Fitting a nanobody to an acidic protein surface

How can a binder cover carboxylates without paying too dearly for the water they lose? That was the problem posed by the specificity determinant of a Streptococcus suis type I restriction-modification system, where an acidic helix lay beside exposed hydrophobic groups. All structures and binding outcomes here were computed, not measured.

The target sequence was: MMPKEVKKYKLLEVCELVAGAQATKSETGIFPIYGAGVNPTGMSDSSNCPAGSIRLTRKGTVGNVYLHVEPFWAEDACFIVEPKEVIDKMYLFHWLLMKQKELAACAEGTIMPGLSLHRLSHLEIEVPDMEYQKQAVALLEEILDRSEWFIQSIPVEIDLLQRKTQGYLEDYINKLKNTHNLGG

The starting nanobody, numbered sequentially rather than by an antibody scheme, was: QVQLVESGGGLVQPGGSLRLSCAASGSLSGYSVTGWYRQAPGKQRELVAHIRVNGRARYADSVKGRFTISRDNAKNTVYLQMNSLKPEDTAVYYCNERVRVYGGGGLRYSEKYQSWGQGTQVTVSS

Predicted complex (target, then binder):
Amino acid sequence: MMPKEVKKYKLLEVCELVAGAQATKSETGIFPIYGAGVNPTGMSDSSNCPAGSIRLTRKGTVGNVYLHVEPFWAEDACFIVEPKEVIDKMYLFHWLLMKQKELAACAEGTIMPGLSLHRLSHLEIEVPDMEYQKQAVALLEEILDRSEWFIQSIPVEIDLLQRKTQGYLEDYINKLKNTHNLGG
Amino acid sequence: QVQLVESGGGLVQPGGSLRLSCAASGSLSGYSVTGWYRQAPGKQRELVAHIRVNGRARYADSVKGRFTISRDNAKNTVYLQMNSLKPEDTAVYYCNERVRVYGGGGLRYSEKYQSWGQGTQVTVSS
């Protein structure tokens, strides 16, 4: 299926980056607090991000992208990525996930690396029409579903299979980019 | 964490039908994959079918054409309709929910977002 149109944007033309805020930890809080790491650093009585939020790490460990499945509190060590109307959230998320190396390369500083908005502003994303974006996301999710079925059917060495599956997905996406069918 | 409760197991004659239910205690994530597994005595647990929130389903070859997995998002419930049951379908059936977690180096599962039900016995016997 061919897209009806494809436009090239600067990344920051299609989304906003909203900095997190310092959290107040609570022993009885139910909302996990996230900074630059994969694991929460504590719990909060309140959240500032709903489920479905995209977190991009901005200080310390730079350029990692996470999709959150429950509400949480985002700390200042991260940005929340908010898509604009031109781009589907999941299309943008998958693009960011594939570009984590390029995002990490936008870091400046050696002792406390920080995501440089100047460097980030040079990243470009090709954005097809919305119908095609949703079709591309659906195709990607089908590939992931097939891979997950295989992994779940062979319980031994699941971690090794997950690494191989990620490699397969990356190779498939690169093939799509080389044929100029998808933005990104 | 979401809690999962299975129901609908029982004793049935060959050729009969049963419908298993997996009720979730809360709203399922849009990124969840809900599956049915089964384990017969002395055998390893095997994946039977799974379904995504958007309704896309997959089946093990041994049950294709006989079993149908479906979901009712309003009730946070996933069903397994089992028709044309055979003695080899005898097992404890388990509901599982996994939530695909992305980031920090790729696709992964988190123990926080995986839940298992208690299991329900299905016995196919004359």
């Amino acid at each position: 299926m061919m897209p009806k149109e494809v436009k090239k944007y600067k990344l920051l033309e299609v989304c906003e980056l909203v900095a997190g805020a310092q959290a107040t930890k609570s022993e009885t809080g139910i909302f996990p607090i996230y900074g630059a790491g994969v694991n929460p650093t504590g719990m909060s009585d309140s959240s500032n991000c709903p489920a479905g939020s995209i977190r991009l790490t901005r200080k310390g460990t730079v350029g990692n992208v996470y999709l959150h499945v429950e509400p949480f509190w985002a700390e200042d060590a991260c940005f929340i990525v908010e898509p604009k109307e031109v781009i589907d959230k999941m299309y943008l998320f998958h693009w960011l996930l594939m570009k984590q190396k390029e995002l990490a390369a936008c870091a400046e500083g050696t002792i406390m690396p920080g995501l440089s908005l100047h460097r980030l502003s040079h990243l470009e994303i090709e954005v097809p029409d919305m119908e095609y974006q949703k079709q591309a996301v659906a195709l990607l999710e089908e590939i992931l579903d097939r891979s997950e079925w295989f992994i779940q059917s062979i319980p031994v060495e699941i971690d090794l299979l997950q690494r191989k599956t990620q490699g397969y997905l990356e190779d498939y996406i690169n093939k799509l980019k080389n044929t100029h069918n998808l933005g990104g | 964490q979401v809690q999962l409760v299975e129901s609908g197991g029982g004793l049935v004659q060959p050729g009969g039908s049963l419908r298993l239910s997996c009720a979730a205690s809360g709203s399922l994530s849009g990124y969840s994959v809900t599956g049915w597994y089964r384990q017969a005595p002395g055998k390893q647990r095997e994946l039977v079918a799974h379904i995504r929130v958007n309704g896309r389903a997959r089946y093990a070859d041994s049950v294709k054409g006989r079993f149908t997995i479906s979901r009712d998002n309003a009730k946070n419930t996933v069903y397994l309709q089992m028709n044309s049951l055979k003695p080899e379908d005898t097992a404890v059936y388990y509901c599982n929910e996994r939530v695909r977690v992305y980031g920090g180096g790729g696709l992964r599962y988190s123990e926080k977002y995986q839940s298992w039900g208690q299991g329900t016995q299905v016995t196919v016997s004359s």

Each design was compared with the parent sequence, meaning the best one so far, and only improvements were carried forward.

With H50R/Y102F, predicted affinity was lower than the parent's. Binder His50, in CDR2, had hydrogen-bonded to target Asp145 and rested against Trp149, while Tyr102, in CDR3, had met target Phe93. The variant could not be placed reliably, so its contacts offered no explanation.

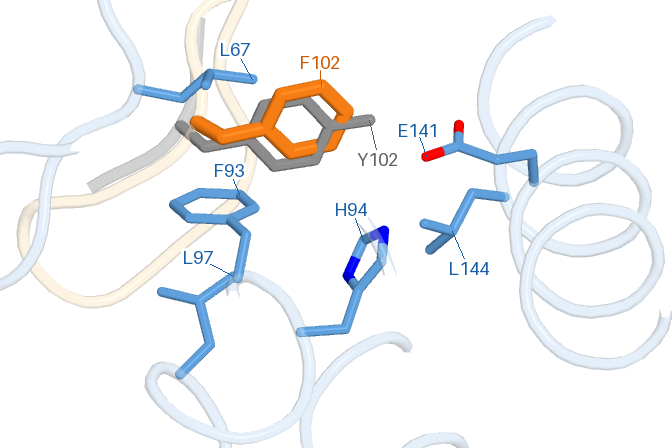
Y102F is shown with the old side chain gray, the new one orange, and target residues, including Leu67, Phe93 and Glu141, blue. Here and below, any dashes link polar atoms that lie close in one sampled model; the discussion ignores those that don't recur across predictions.

The computed outcome for V33Y/Y109I was a wash. Where binder Val33 had grazed target Glu148, tyrosine lay against it and hydrogen-bonded to Asp145. Isoleucine, however, largely gave up binder Tyr109's contact with Glu148. The nanobody shifted, and gains and losses may have cancelled.

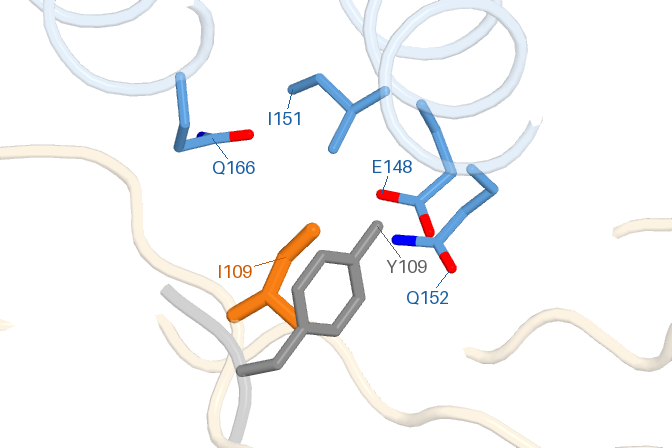
Y109I is shown near target Glu148 and Ile151, with the old binder laid onto the new pose.

Under R108N, the modelled interaction was disfavoured. Binder Arg108 had no lasting partner, and asparagine only brushed target Leu144. The contacts did not explain the loss, though removing a positive charge near an acidic surface may have mattered.

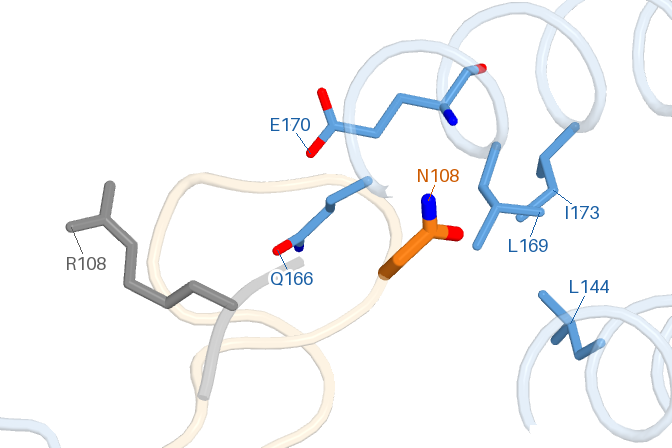
R108N is shown near target Leu144, Gln166 and Glu170, with the old binder laid onto the new pose.

For predicted binding, H50Y was very harmful. In place of the histidine's contacts with target Asp145 and Trp149, no dependable binding arrangement emerged. Perhaps tyrosine was too large for the space.

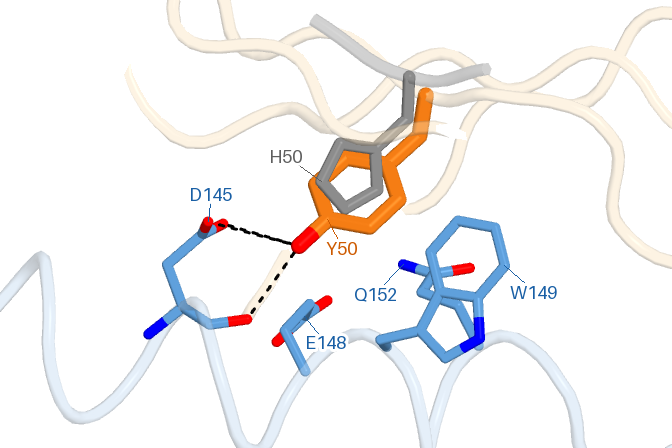
H50Y is shown beside target Asp145, Glu148 and Trp149.

The expected affinity of V101Q/G104P was higher, and it became the parent sequence. Binder position 101 made no stable contact before or after. Gly104 had skimmed a target strand, whereas proline settled against its Asn64 and Tyr66. Binder Arg100 also gained a salt bridge to target Asp145 as Arg52 lost its own. Proline plausibly added surface and stiffened CDR3, though its effect was not isolated.

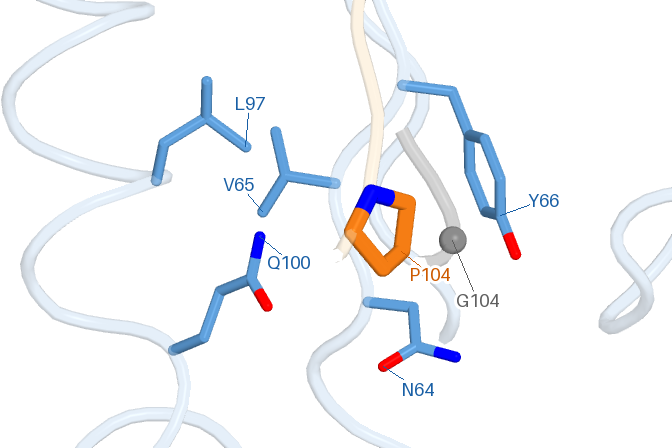
G104P is shown beside target Asn64, Val65 and Tyr66.

For H50F/Y59R, the predicted result was a loss. Phenylalanine touched target Asp145 and Trp149 but could not supply histidine's hydrogen bond, and binder Arg58 lost its bridge to Asp145. Binder position 59 stayed marginal. A larger residue at 50 was again suspect, though either edit could have contributed.

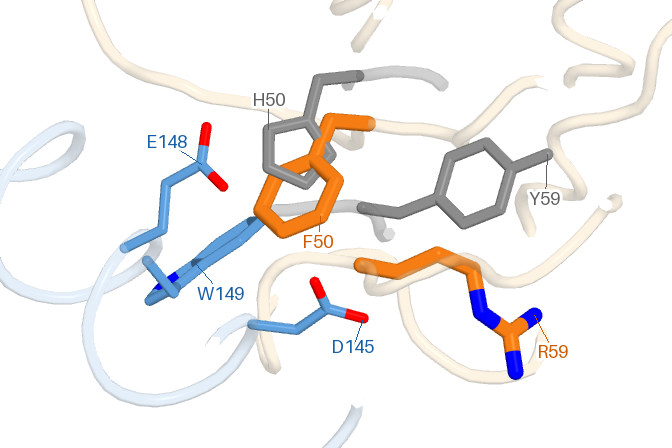
H50F/Y59R is shown with target Asp145, Glu148 and Trp149.

Under R58F/R98Y, binding was predicted to be favoured, and both edits joined the parent sequence. Binder Arg58 had bridged target Glu142 and Asp145, but sat close to the positive Arg146. Phenylalanine covered Asp145, Arg146 and Trp149 without that repulsion. At binder position 98, tyrosine replaced a salt bridge to target Glu148 with a hydrogen bond and packing, keeping contact with Gln152.

Binder Arg52 now bridged target Asp145 and Glu148, although His50 lost its hydrogen bond and Arg56 its bridge to target Glu142. Together, the edits may have traded awkwardly placed charge for a closer fit.

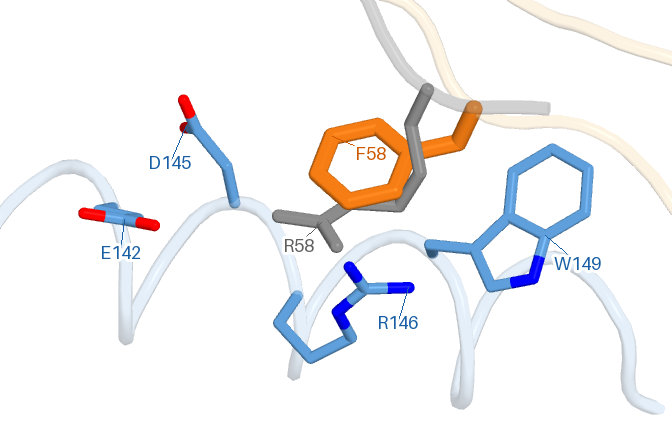
R58F is shown with target Glu142, Asp145, Arg146 and Trp149.

R52H/F58L was harmful to modelled binding. Histidine, shorter and mostly neutral, lost binder Arg52's bridges to target Asp145 and Glu148, while leucine kept the same partners as binder Phe58. That pointed toward the missing charge without clearing the leucine.

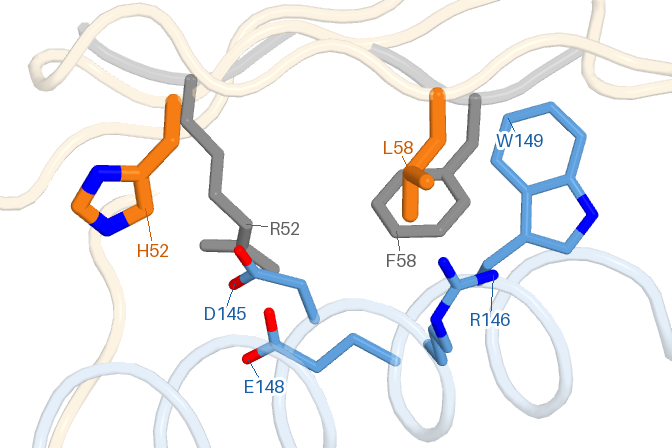
R52H/F58L is shown with target Asp145, Arg146, Glu148 and Trp149.

With R56N/Y98Q, computed affinity was far lower. Binder Arg56 had lain across target Glu142 and paired with Asp145, while Tyr98 had engaged target Glu148 and Gln152. The variant had no trustworthy pose, so the costs of losing the charge and the ring remained unclear.

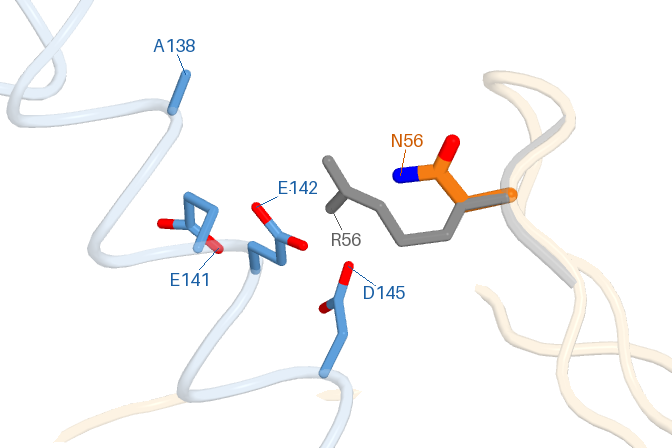
R56N is shown near target Glu142 and Asp145, with the variant laid onto the earlier design's pose.

The predicted outcome for S29N was about even, so the parent stood. Binder Ser29, in CDR1, had scarcely reached target Val69, and asparagine hydrogen-bonded to its backbone. Such a bond may only repay the water it displaces.

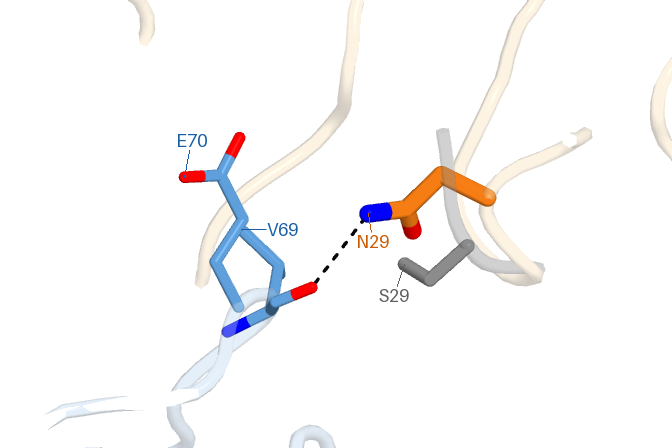
S29N is shown beside target Val69 and Glu70.

Under R56K/P104G, the computed interaction was disfavoured. Lysine kept the bridge to target Asp145 but lost arginine's packing there and on Glu142. Glycine exchanged proline's contacts with target Asn64 and Tyr66 for a backbone hydrogen bond to Val65. Reduced packing at either site could have explained the decline.

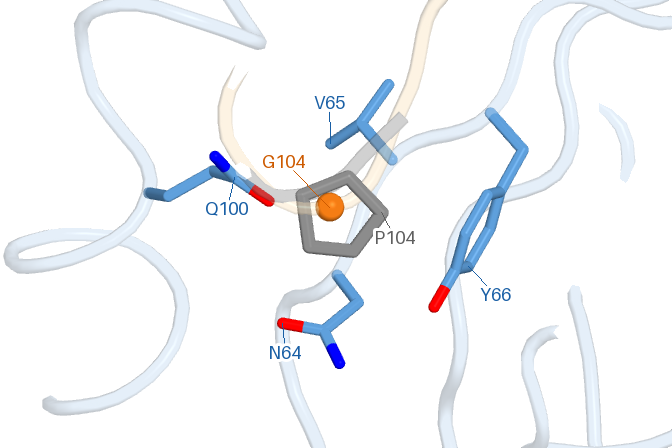
P104G is shown beside target Asn64, Val65 and Tyr66.

For predicted binding, G30E was beneficial, and it entered the parent sequence. Neither glycine nor glutamate at this CDR1 position held a target contact, and binder Leu107 lost its contact with target Gln166. The contacts left this gain unexplained.

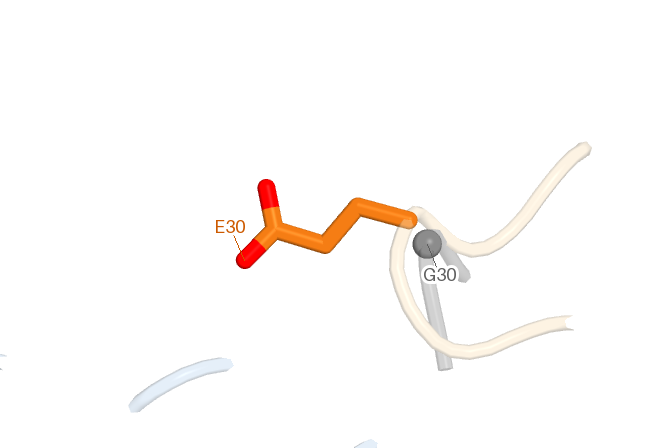
G30E is shown with no target residue close enough to be drawn.

The expected affinity of R56A was far lower. Alanine reached neither target Glu142 nor Asp145, both held by the arginine. The nanobody moved, and binder Arg52 lost its bridge to target Glu148. This single edit suggested that Arg56 anchored CDR2 and helped position its neighbours.

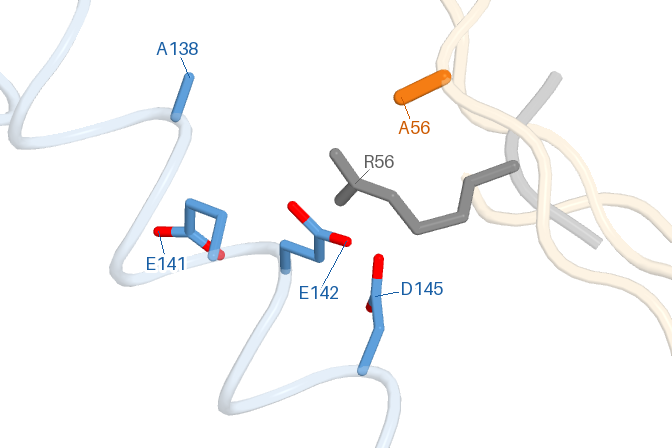
R56A is shown with target Glu141, Glu142 and Asp145.

For R100Y, the modelled outcome was a loss. Binder Arg100 had bridged target Glu141, Asp145 and Glu148, whereas tyrosine merely brushed Val69. A neutral ring apparently could not replace a positive group amid these carboxylates. Binder Tyr102 also lost its backbone hydrogen bond to target Leu67.

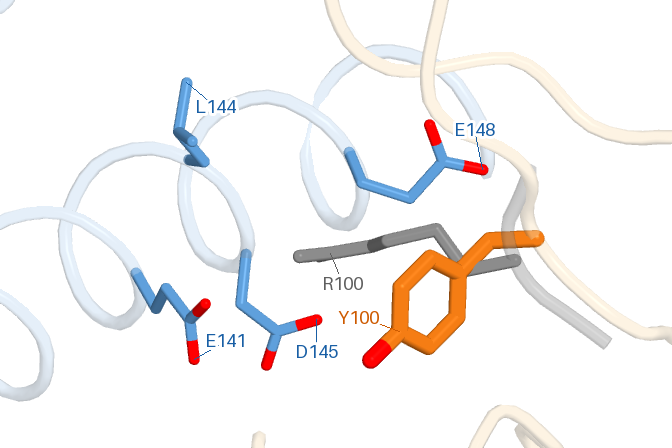
R100Y is shown with target Glu141, Asp145 and Glu148.

Under Y59E/L107G, binding was predicted to be strongly disfavoured. Glutamate lost binder Tyr59's faint contact with target Trp149, and glycine gave up most of binder Leu107's contact with target Glu148. The pose changed, parting binder His50 from Trp149. Added negative charge, lost packing or a looser CDR3 could each have contributed.

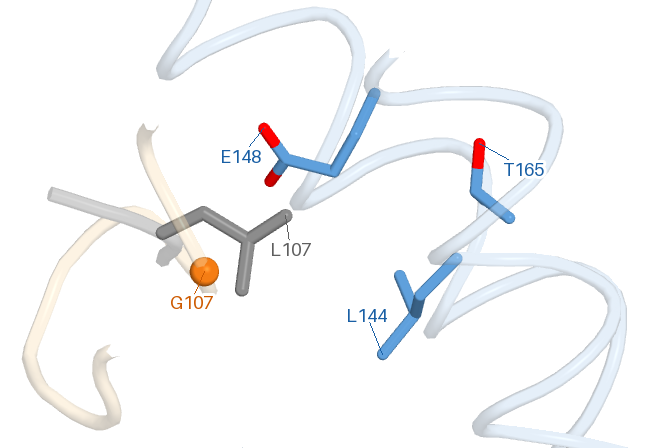
L107G is shown with target Leu144, Glu148 and Thr165.

Y102L/L107F harmed computed binding. Leucine retained binder Tyr102's contacts with target Leu67 and Phe93, but lost those with His94 and Glu141, including the hydrogen bond to that acid. Binder Phe107 lay against target Leu144 instead of Glu148, and binder Arg100 lost its bridge to Glu141. Leaving that carboxylate without these partners may have been costly.

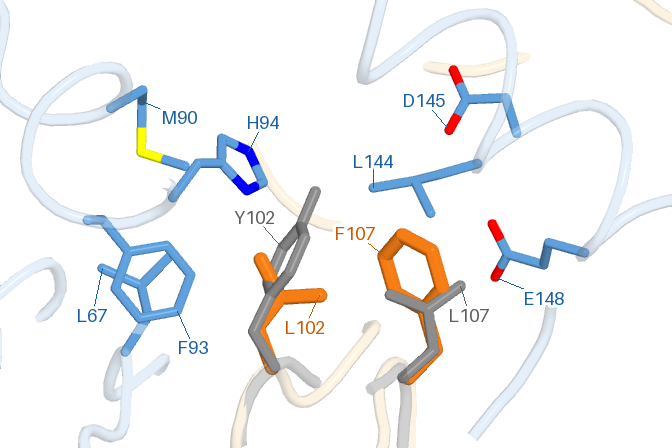
Y102L/L107F is shown with target Leu67, Phe93, His94, Leu144 and Glu148.

With Y98S/P104Y, predicted affinity was far lower. Serine abandoned binder Tyr98's contacts with target Glu148 and Gln152. Tyrosine kept proline's partners, reached target Gln100 and made a backbone hydrogen bond to Val65, but the nanobody shifted and its His50 left target Trp149. Either the missing ring or the added bulk might have unseated it.

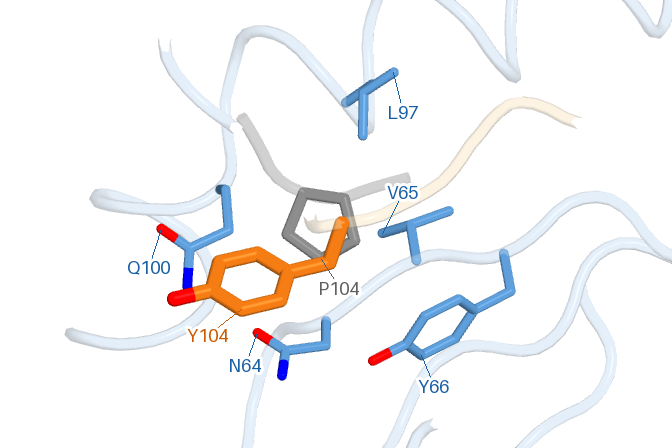
P104Y is shown with target Asn64, Val65, Tyr66 and Gln100.

The best design overall carried G30E/R58F/R98Y/V101Q/G104P. It was predicted to bind far better than the start, with moderate confidence in the modelled interface.

Its sequence was: QVQLVESGGGLVQPGGSLRLSCAASGSLSEYSVTGWYRQAPGKQRELVAHIRVNGRAFYADSVKGRFTISRDNAKNTVYLQMNSLKPEDTAVYYCNEYVRQYGPGGLRYSEKYQSWGQGTQVTVSS

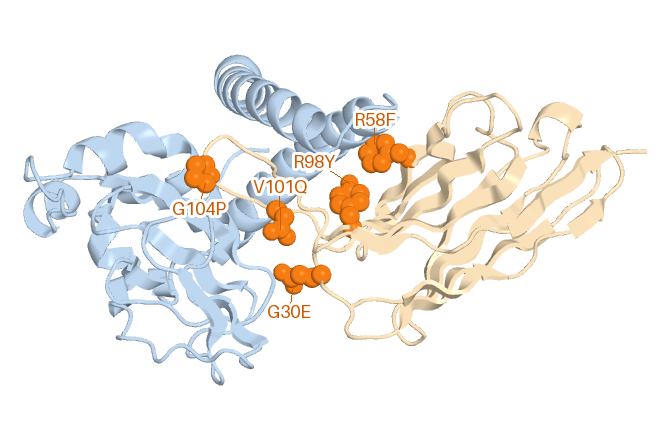
The final complex is shown with the target pale blue, the binder pale orange, and side chains that differ from the start as orange spheres.

So what did this target want? The predictions favoured arginines at binder positions 52, 56 and 100, facing the acids around target Asp145, with the clearest evidence at 56 and 100. Alongside them, they favoured aromatic rings, gained as a pair: binder Phe58 over target Arg146 and Trp149, and binder Tyr98 against target Glu148 and Gln152. Further along CDR3, the preferred binder had Tyr102 for packing and hydrogen bonding, a compact Pro104 against the strand, and Leu107 against the helix, though none was edited alone.

The predictions argued against enlarging binder His50, shortening the anchoring arginines or neutralising Arg108, and more tentatively against positive charge beside target Arg146. An extra hydrogen bond was not enough in itself. They favoured long, positive side chains where the carboxylates clustered, with close packing around them.